User: The target is an archaeal winged helix DNA-binding domain-containing protein: MEKFVEETLPIPRELDPVLMNPKRFLIASLLYMLGPQTMSFIQKALKIPWGPLYTHLKRMEDEGYVRTRRVITPLGPRTMIELTERGIEAYKRLLNELQKITSLHMNSQRLGR
The starting minibinder is: DEDEDDEEEQVLFLKFLLQHPKLFRAILRILEDPGNREAYAEFVEALEENPGDVDEDVLKLFFRFFDFLFEKLKQ

The predicted pose of the binder on its target:
């Protein structure tokens, strides 16, 4: 049997498995950039069904990365989602690790930019 | 806890980022300044340069997200 190079890459342990999901990565990015947001705003930004959205947010909440707050407005109660301090730190750490990995990859391949 | 195995999505996401360093750089610039139209244009240009190598679902997700973000913050 001829062997060949496997295309499958193992996920480095330094990369947070909760935040390395593309949908959860974008949720964290949104909350990091804009602060607390309603569930409706997050759903509109991702355009994914409400069920999967709740599941992703639950996973992030279970890890301690987001929390839910009720906010009372003149138009009634709103549910707000925000990154916790632990979530902000995990997100920034992930960005740093990804930046290291992509910078090393670029440097070893070539040059230019 | 949902019993969803998303390890495959994580691998595809990592491959996406490693194969598109210009795209990731544009993403970082957008994260620092969401109204940066130049970073968004770089993001779109990087998307158009990569036929066939990218998980189309990740690409579509990111494009729609940043397109929404730019439109929302432009106003």
């Amino acid at each position: 049997m001829e062997k060949f190079v496997e295309e499958t890459l193992p996920i480095p342990r330094e990369l947070d498995p909760v935040l390395m999901n593309p949908k959860r990565f974008l949720i964290a990015s949104l909350l990091y950039m804009l602060g607390p947001q309603t569930m409706s705003f997050i759903q509109k930004a991702l355009k994914i069904p409400w069920g999967p959205l709740y599941t992703h947010l639950k996973r992030m909440e279970d890890e301690g990365y987001v929390r839910t707050r009720r906010v009372i407005t003149p138009l009634g109660p709103r549910t707000m989602i925000e990154l916790t301090e632990r979530g902000i730190e995990a997100y920034k750490r992930l960005l740093n690790e990804l930046q290291k990995i992509t910078s090393l990859h670029m440097n070893s391949q070539r040059l230019g930019r | 806890d949902e019993d969803e195995d998303d390890e495959e999505e994580q691998v595809l996401f990592l491959k996406f980022l490693l194969q598109h360093p210009k795209l990731f750089r544009a993403i970082l610039r957008i994260l620092e300044d969401p109204g940066n139209r130049e970073a968004y244009a770089e993001f779109v240009e990087a998307l158009e340069e990569n036929p066939g190598d990218v998980d189309e679902d990740v690409l579509k997700l990111f494009f729609r997200f940043f397109d929404f973000l730019f439109e929302k913050l432009k106003q």
How does it sit?

Advisor: On binder helix 1, Asp6 and Glu9 form salt bridges, while Phe13 rests against target Met20, Pro22 and Phe25. Helix 2 lies along target Leu95 to Met106, and helix 4 covers a hydrophobic patch including target Leu26, Leu30, Met33 and Phe41. All structures and outcomes here are computed, with no experiment behind them.

User: Would ordering Asp1→Asn, Lys15→Arg, Leu61→Ile and Phe65→Trp give me a better binder?

Advisor: No, a far worse one is predicted. The variant has no reliable placement, so contacts cannot explain why. Of the replaced residues, only Leu61 and Phe65 steadily touch the target, both at Leu26.

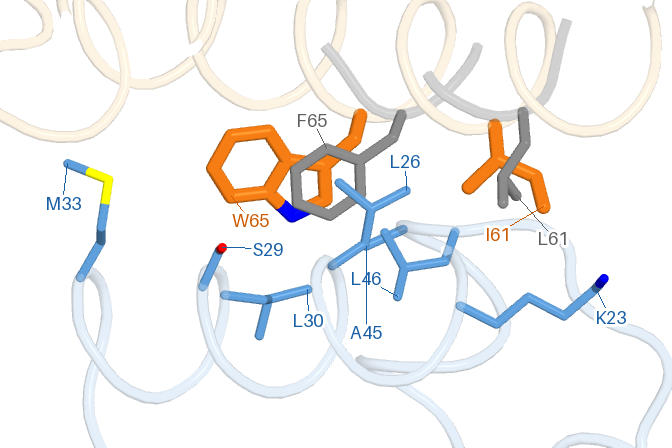
Phe65→Trp and Leu61→Ile near target Lys23, Leu26 and Met33, with old side chains gray, new ones orange and target residues blue. These views use one predicted model apiece and draw its polar contacts as dashes; the text goes by what most predictions agree on, which may be fewer bonds.

User: What is your verdict on Leu17→Thr with Val58→Glu?

Advisor: A predicted hindrance. Glu58 settles against target Pro22, but the smaller, polar Thr17 only grazes target Leu98, probably weakening a hydrophobic contact.

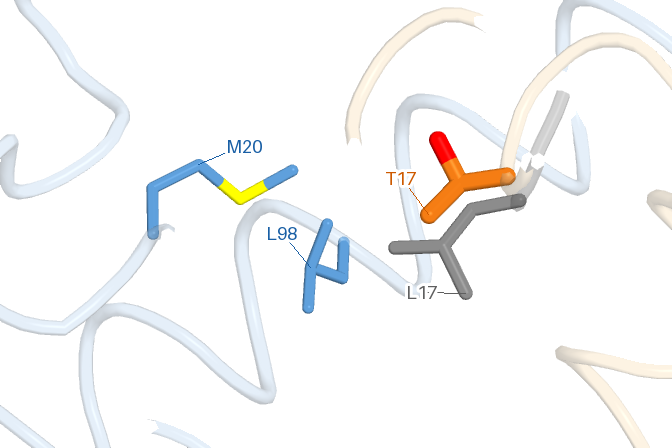
Leu17→Thr near target Met20 and Leu98.

User: Tell me whether Phe13→Met, Leu14→Ile, Leu31→Lys and Arg64→Ile affect binding.

Advisor: They seem to: predicted binding weakens sharply. No dependable pose emerges, and no single edit can be blamed.

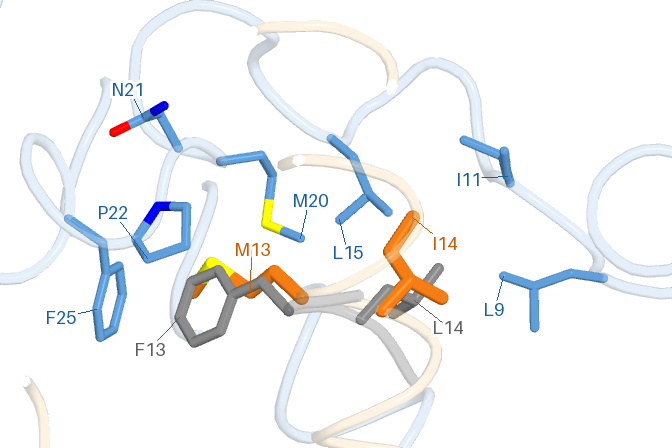
Phe13→Met and Leu14→Ile near target Ile11, Met20 and Phe25.

User: Do Leu14→Val, Phe24→Val, Leu61→Ile and Phe65→Trp do anything to binding?

Advisor: Yes, they weaken it greatly in the model. Both valines keep their partners with less bulk. Ile61 leaves target Pro22, and Trp65 leaves target Leu30, Ala45 and Leu46, suggesting the larger ring fits poorly.

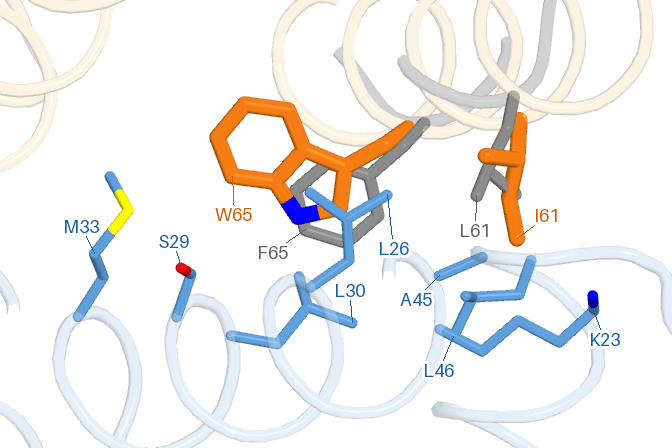
Phe65→Trp and Leu61→Ile near target Leu26, Leu30 and Leu46.

User: Rank Leu14→Tyr, Leu18→Val, Leu59→Gln and Lys72→Tyr against the starting design.

Advisor: The variant is predicted to be stronger and becomes the working design. Tyr14 keeps target Ile11 and Leu15 and also reaches Leu9, Pro12, Met20 and Ile101. Tyr72 adds target Leu34 to Phe41, Val18 shifts from target Ile101 to His105, and Gln59 stays off the interface. The rings plausibly bury more hydrophobic surface, though neither is tested alone.

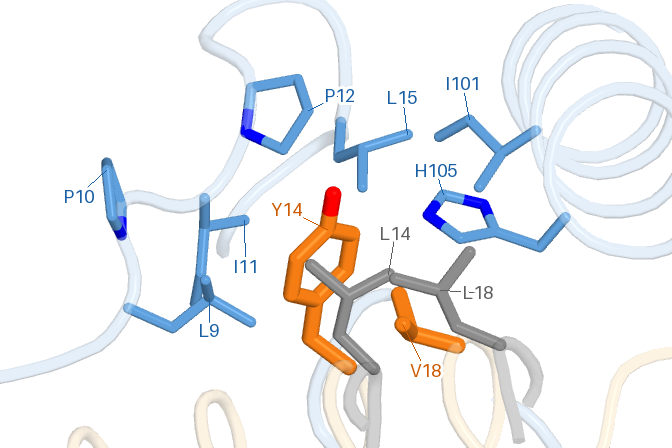
Leu14→Tyr and Leu18→Val near target Ile11, Pro12, Ile101 and His105.

User: Do Glu9→Asp and Tyr72→Ala bring stronger binding than the working design?

Advisor: No, predicted binding weakens. The shorter Asp9 still hydrogen-bonds to target Asn21 but loses the salt bridge to Lys23. Ala72 lets go of target Leu34 and Phe41. Reach may matter at either position.

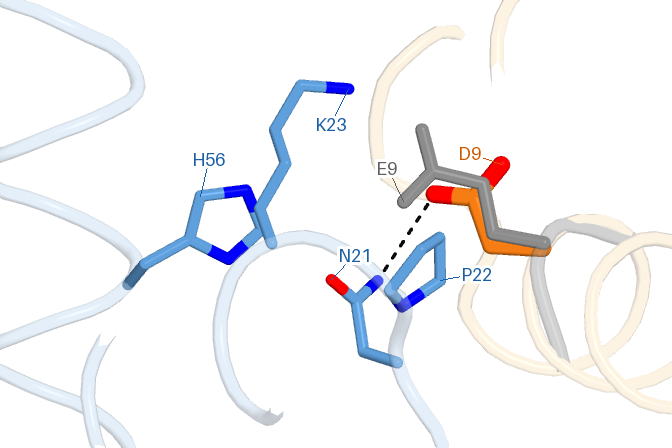
Glu9→Asp near target Asn21 and Lys23.

User: Would Phe13→Tyr with Lys22→Arg give me a better binder?

Advisor: No, a worse one is expected. Both keep their partners, so contacts don't explain it. The added hydroxyl may sit poorly in largely nonpolar surroundings.

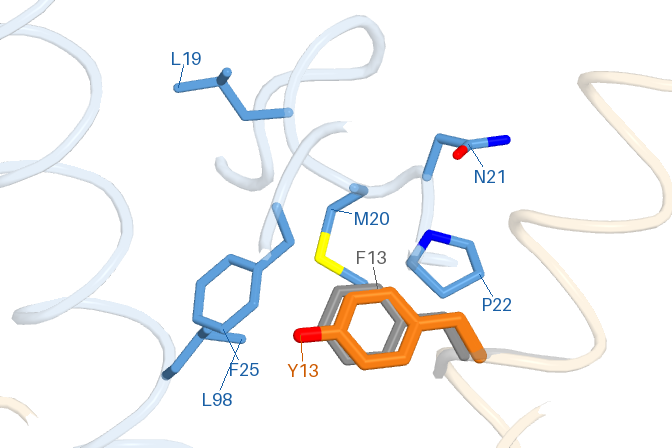
Phe13→Tyr near target Met20, Pro22 and Phe25.

User: Are Phe65→Met and Leu73→Gln a help, a hindrance or neither?

Advisor: A hindrance, by prediction. Met65 loses target Met33 and Ala45, so a flexible chain may cover this patch less well than a flat ring. Gln73 gives up only a faint touch on target Leu34.

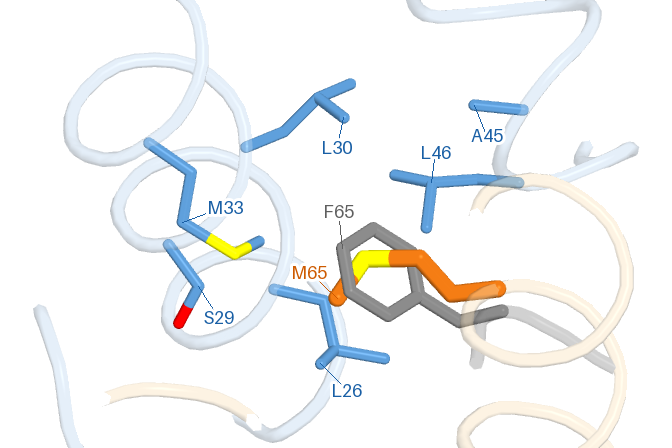
Phe65→Met near target Leu26, Met33 and Ala45.

User: Do Leu31→Ser and Phe68→Arg affect binding?

Advisor: Apparently so: modelled binding falls steeply. Ser31 loses target Phe25 and merely brushes Met33, while Arg68 loses target Phe41 and Lys44. Both edits put polar groups where hydrophobic packing probably matters.

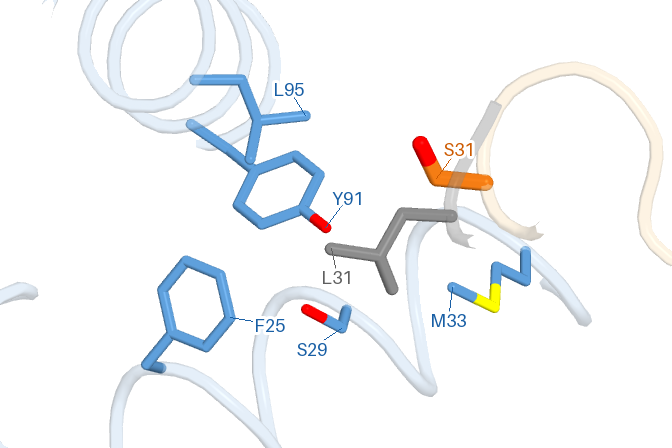
Leu31→Ser near target Phe25, Met33 and Leu95.

User: Do Val11→Ile, Phe13→Trp, Glu32→Lys and Phe65→His do anything?

Advisor: Yes, they greatly weaken predicted binding. Ile11 is marginal, and Trp13 loses target Asn21. His65 hydrogen-bonds to the target's Leu46 backbone but packs only against Leu26. Lys32 adds hydrogen bonds to target Asn96 and Gln99, yet these seem not to repay the lost packing.

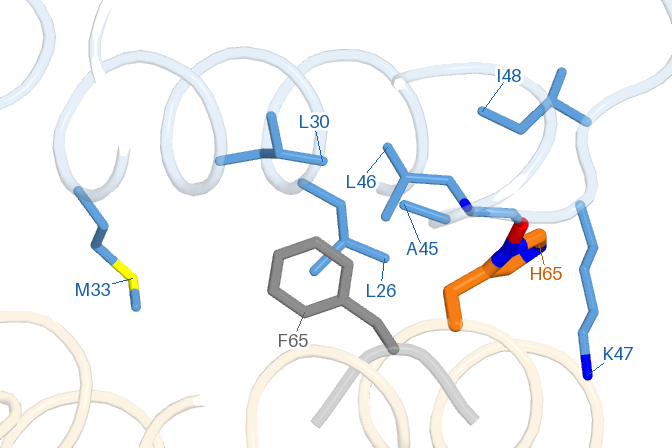
Phe65→His near target Leu26, Leu30 and Leu46.

User: Rank Gln10→Tyr, Phe13→Trp, Val18→Thr and Pro21→Ser against the working design.

Advisor: The working design is predicted to bind more strongly. Tyr10 spreads across the target's Ile11 to Met20 loop, and Thr18 and Ser21 stay against target His105. However, Trp13 loses target Asn21 and Phe25, and binder Asp6 and Glu9 lose their hydrogen bonds to Asn21. The bulkier rings may displace helix 1.

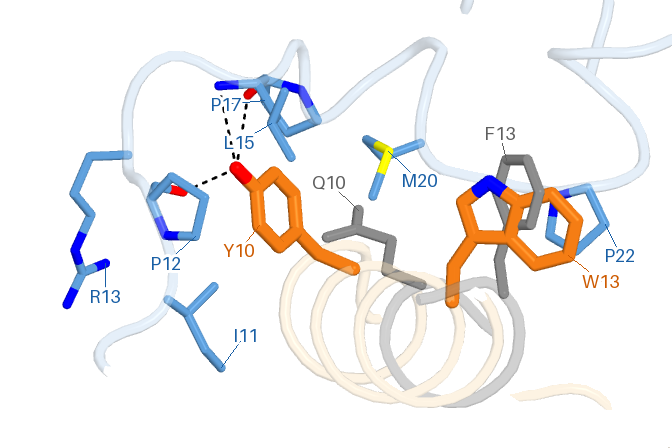
Gln10→Tyr and Phe13→Trp near target Pro12, Pro17 and Met20.

User: Do Arg25→Thr, Arg64→Glu, Phe65→His and Leu73→Val strengthen binding?

Advisor: No, computed binding weakens. Thr25 and Val73 lose only glancing contacts, and Glu64 meets target Lys47. His65 hydrogen-bonds to the target's Ala45 backbone but loses Met33 and Leu46, again suggesting a polar ring suits this patch poorly.

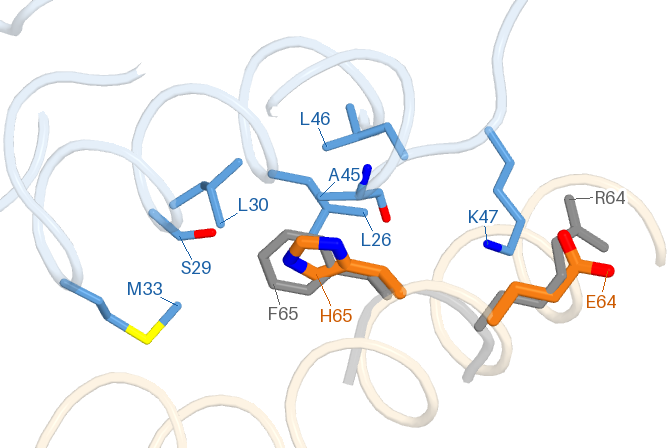
Phe65→His and Arg64→Glu near target Met33, Ala45 and Lys47.

User: Would ordering Gln10→Arg with Leu31→Lys improve on what I have?

Advisor: No, the prediction is a worse binder. Arg10 loses the hydrogen bond to the target's Pro17 backbone. Lys31 leaves target Phe25 and Met33, probably because a charged tip is ill suited to those nonpolar neighbours.

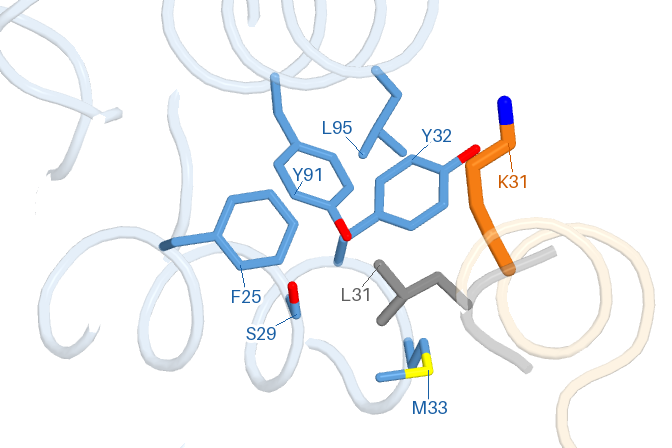
Leu31→Lys near target Phe25, Met33 and Leu95.

User: What is your verdict on Phe24→Met with Phe65→Ile?

Advisor: An expected hindrance. Met24 loses target Leu98, and Ile65 loses target Met33. Both remain hydrophobic, so shape probably matters too.

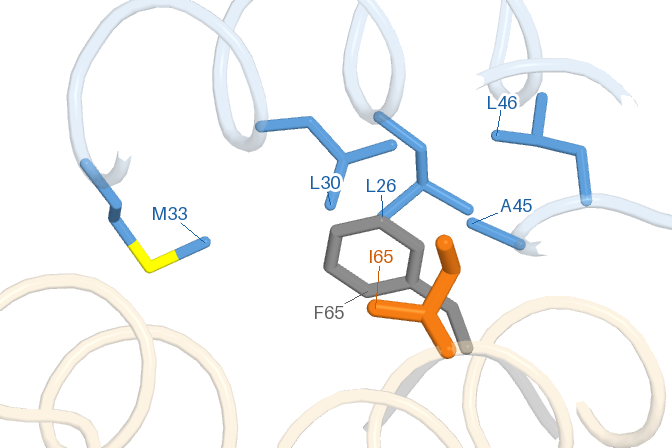
Phe65→Ile near target Leu26, Leu30 and Met33.

User: Tell me whether Leu17→Ile and Leu28→Phe affect binding.

Advisor: They seem to: predicted binding improves, and this variant becomes the working design. Phe28 keeps target Leu98 and Gln99 and adds Leu95 and Thr102. Ile17 moves from target Ile101 and Thr102 to Leu98. The broad ring plausibly covers more of that helix, though the edits share the credit.

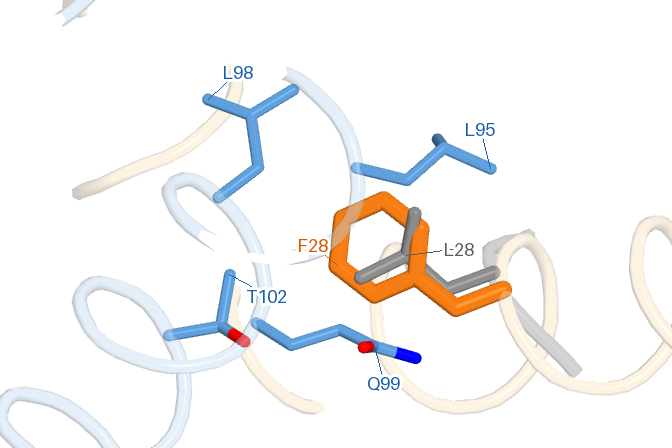
Leu28→Phe near target Leu95, Leu98, Gln99 and Thr102.

User: Do Glu2→Tyr, Phe28→Tyr, Arg64→Thr and Phe68→Ile do anything to binding?

Advisor: Yes, they weaken it sharply in the model. Tyr2 hydrogen-bonds to target His56, Tyr28 adds a bond to the target's Leu98 backbone, and Thr64 meets target Lys47. But Ile68 abandons target Phe41, Lys44 and Ala45, and binder Phe65 slips off target Met33. That lost packing is the likeliest cost.

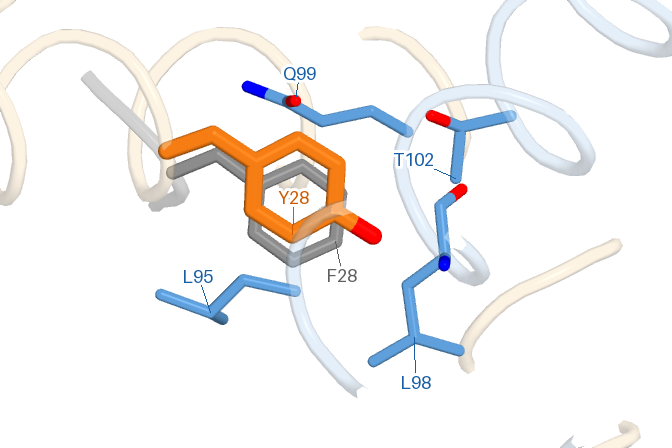
Phe28→Tyr near target Leu95, Leu98 and Thr102.

User: Rank Lys15→Ile, Gln19→Leu, Phe68→Trp and Leu73→Phe against the working design.

Advisor: They look equivalent in the prediction, so the working design stays. Trp68 keeps target Phe41 and Ala45 while trading Lys44 for Leu30, suggesting another aromatic can serve here. Phe73 packs against target Leu34, and Ile15 and Leu19 add little. Binder Gln10 loses packing with target Pro17 and Met20, perhaps offsetting any gain.

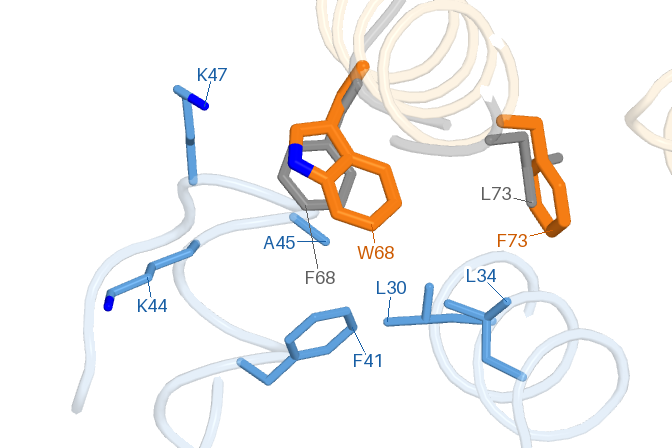
Phe68→Trp and Leu73→Phe near target Leu30, Leu34 and Phe41.

User: Which design comes out best overall?

Advisor: The one carrying Leu14→Tyr, Leu17→Ile, Leu18→Val, Leu28→Phe, Leu59→Gln and Lys72→Tyr. It has a confidently modelled interface and is predicted to bind better than the start.
Its sequence is: DEDEDDEEEQVLFYKFIVQHPKLFRAIFRILEDPGNREAYAEFVEALEENPGDVDEDVQKLFFRFFDFLFEYLKQ

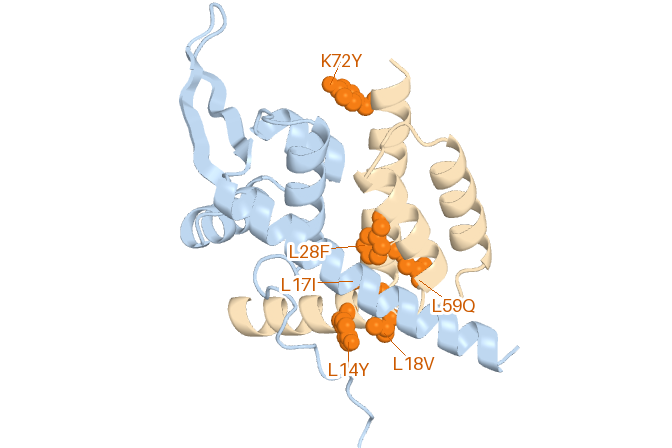
The final complex, with the target pale blue, the binder pale orange and side chains that differ from the start as orange spheres.

User: What does this target want from a binder?

Advisor: The predictions favor broad hydrophobic coverage, though edits always come in groups, so each position's role is inferred.

On binder helix 1, they favor Phe13 against target Met20, Pro22 and Phe25, Tyr14 across the loop around target Ile11, and a nonpolar residue at 17. Asp6 and Glu9 supply acidic partners for target Arg24, Arg59 and Lys23, while Gln10 hydrogen-bonds to the target's Pro17 backbone.

On helix 2, they favor Phe28 along target Leu95 to Thr102, Phe24 retained, and Leu31 against target Phe25 and Met33. On helix 4, they favor Leu61 and Phe65 over target Leu26, with an aromatic at 68 and Tyr72 around target Phe41.

They argue against shortening Glu9, putting polar residues at 17, 31 or 68, and trading packing for hydrogen bonds. Every variant that replaces Phe13 or Phe65 is predicted to bind more weakly, even with another aromatic in its place.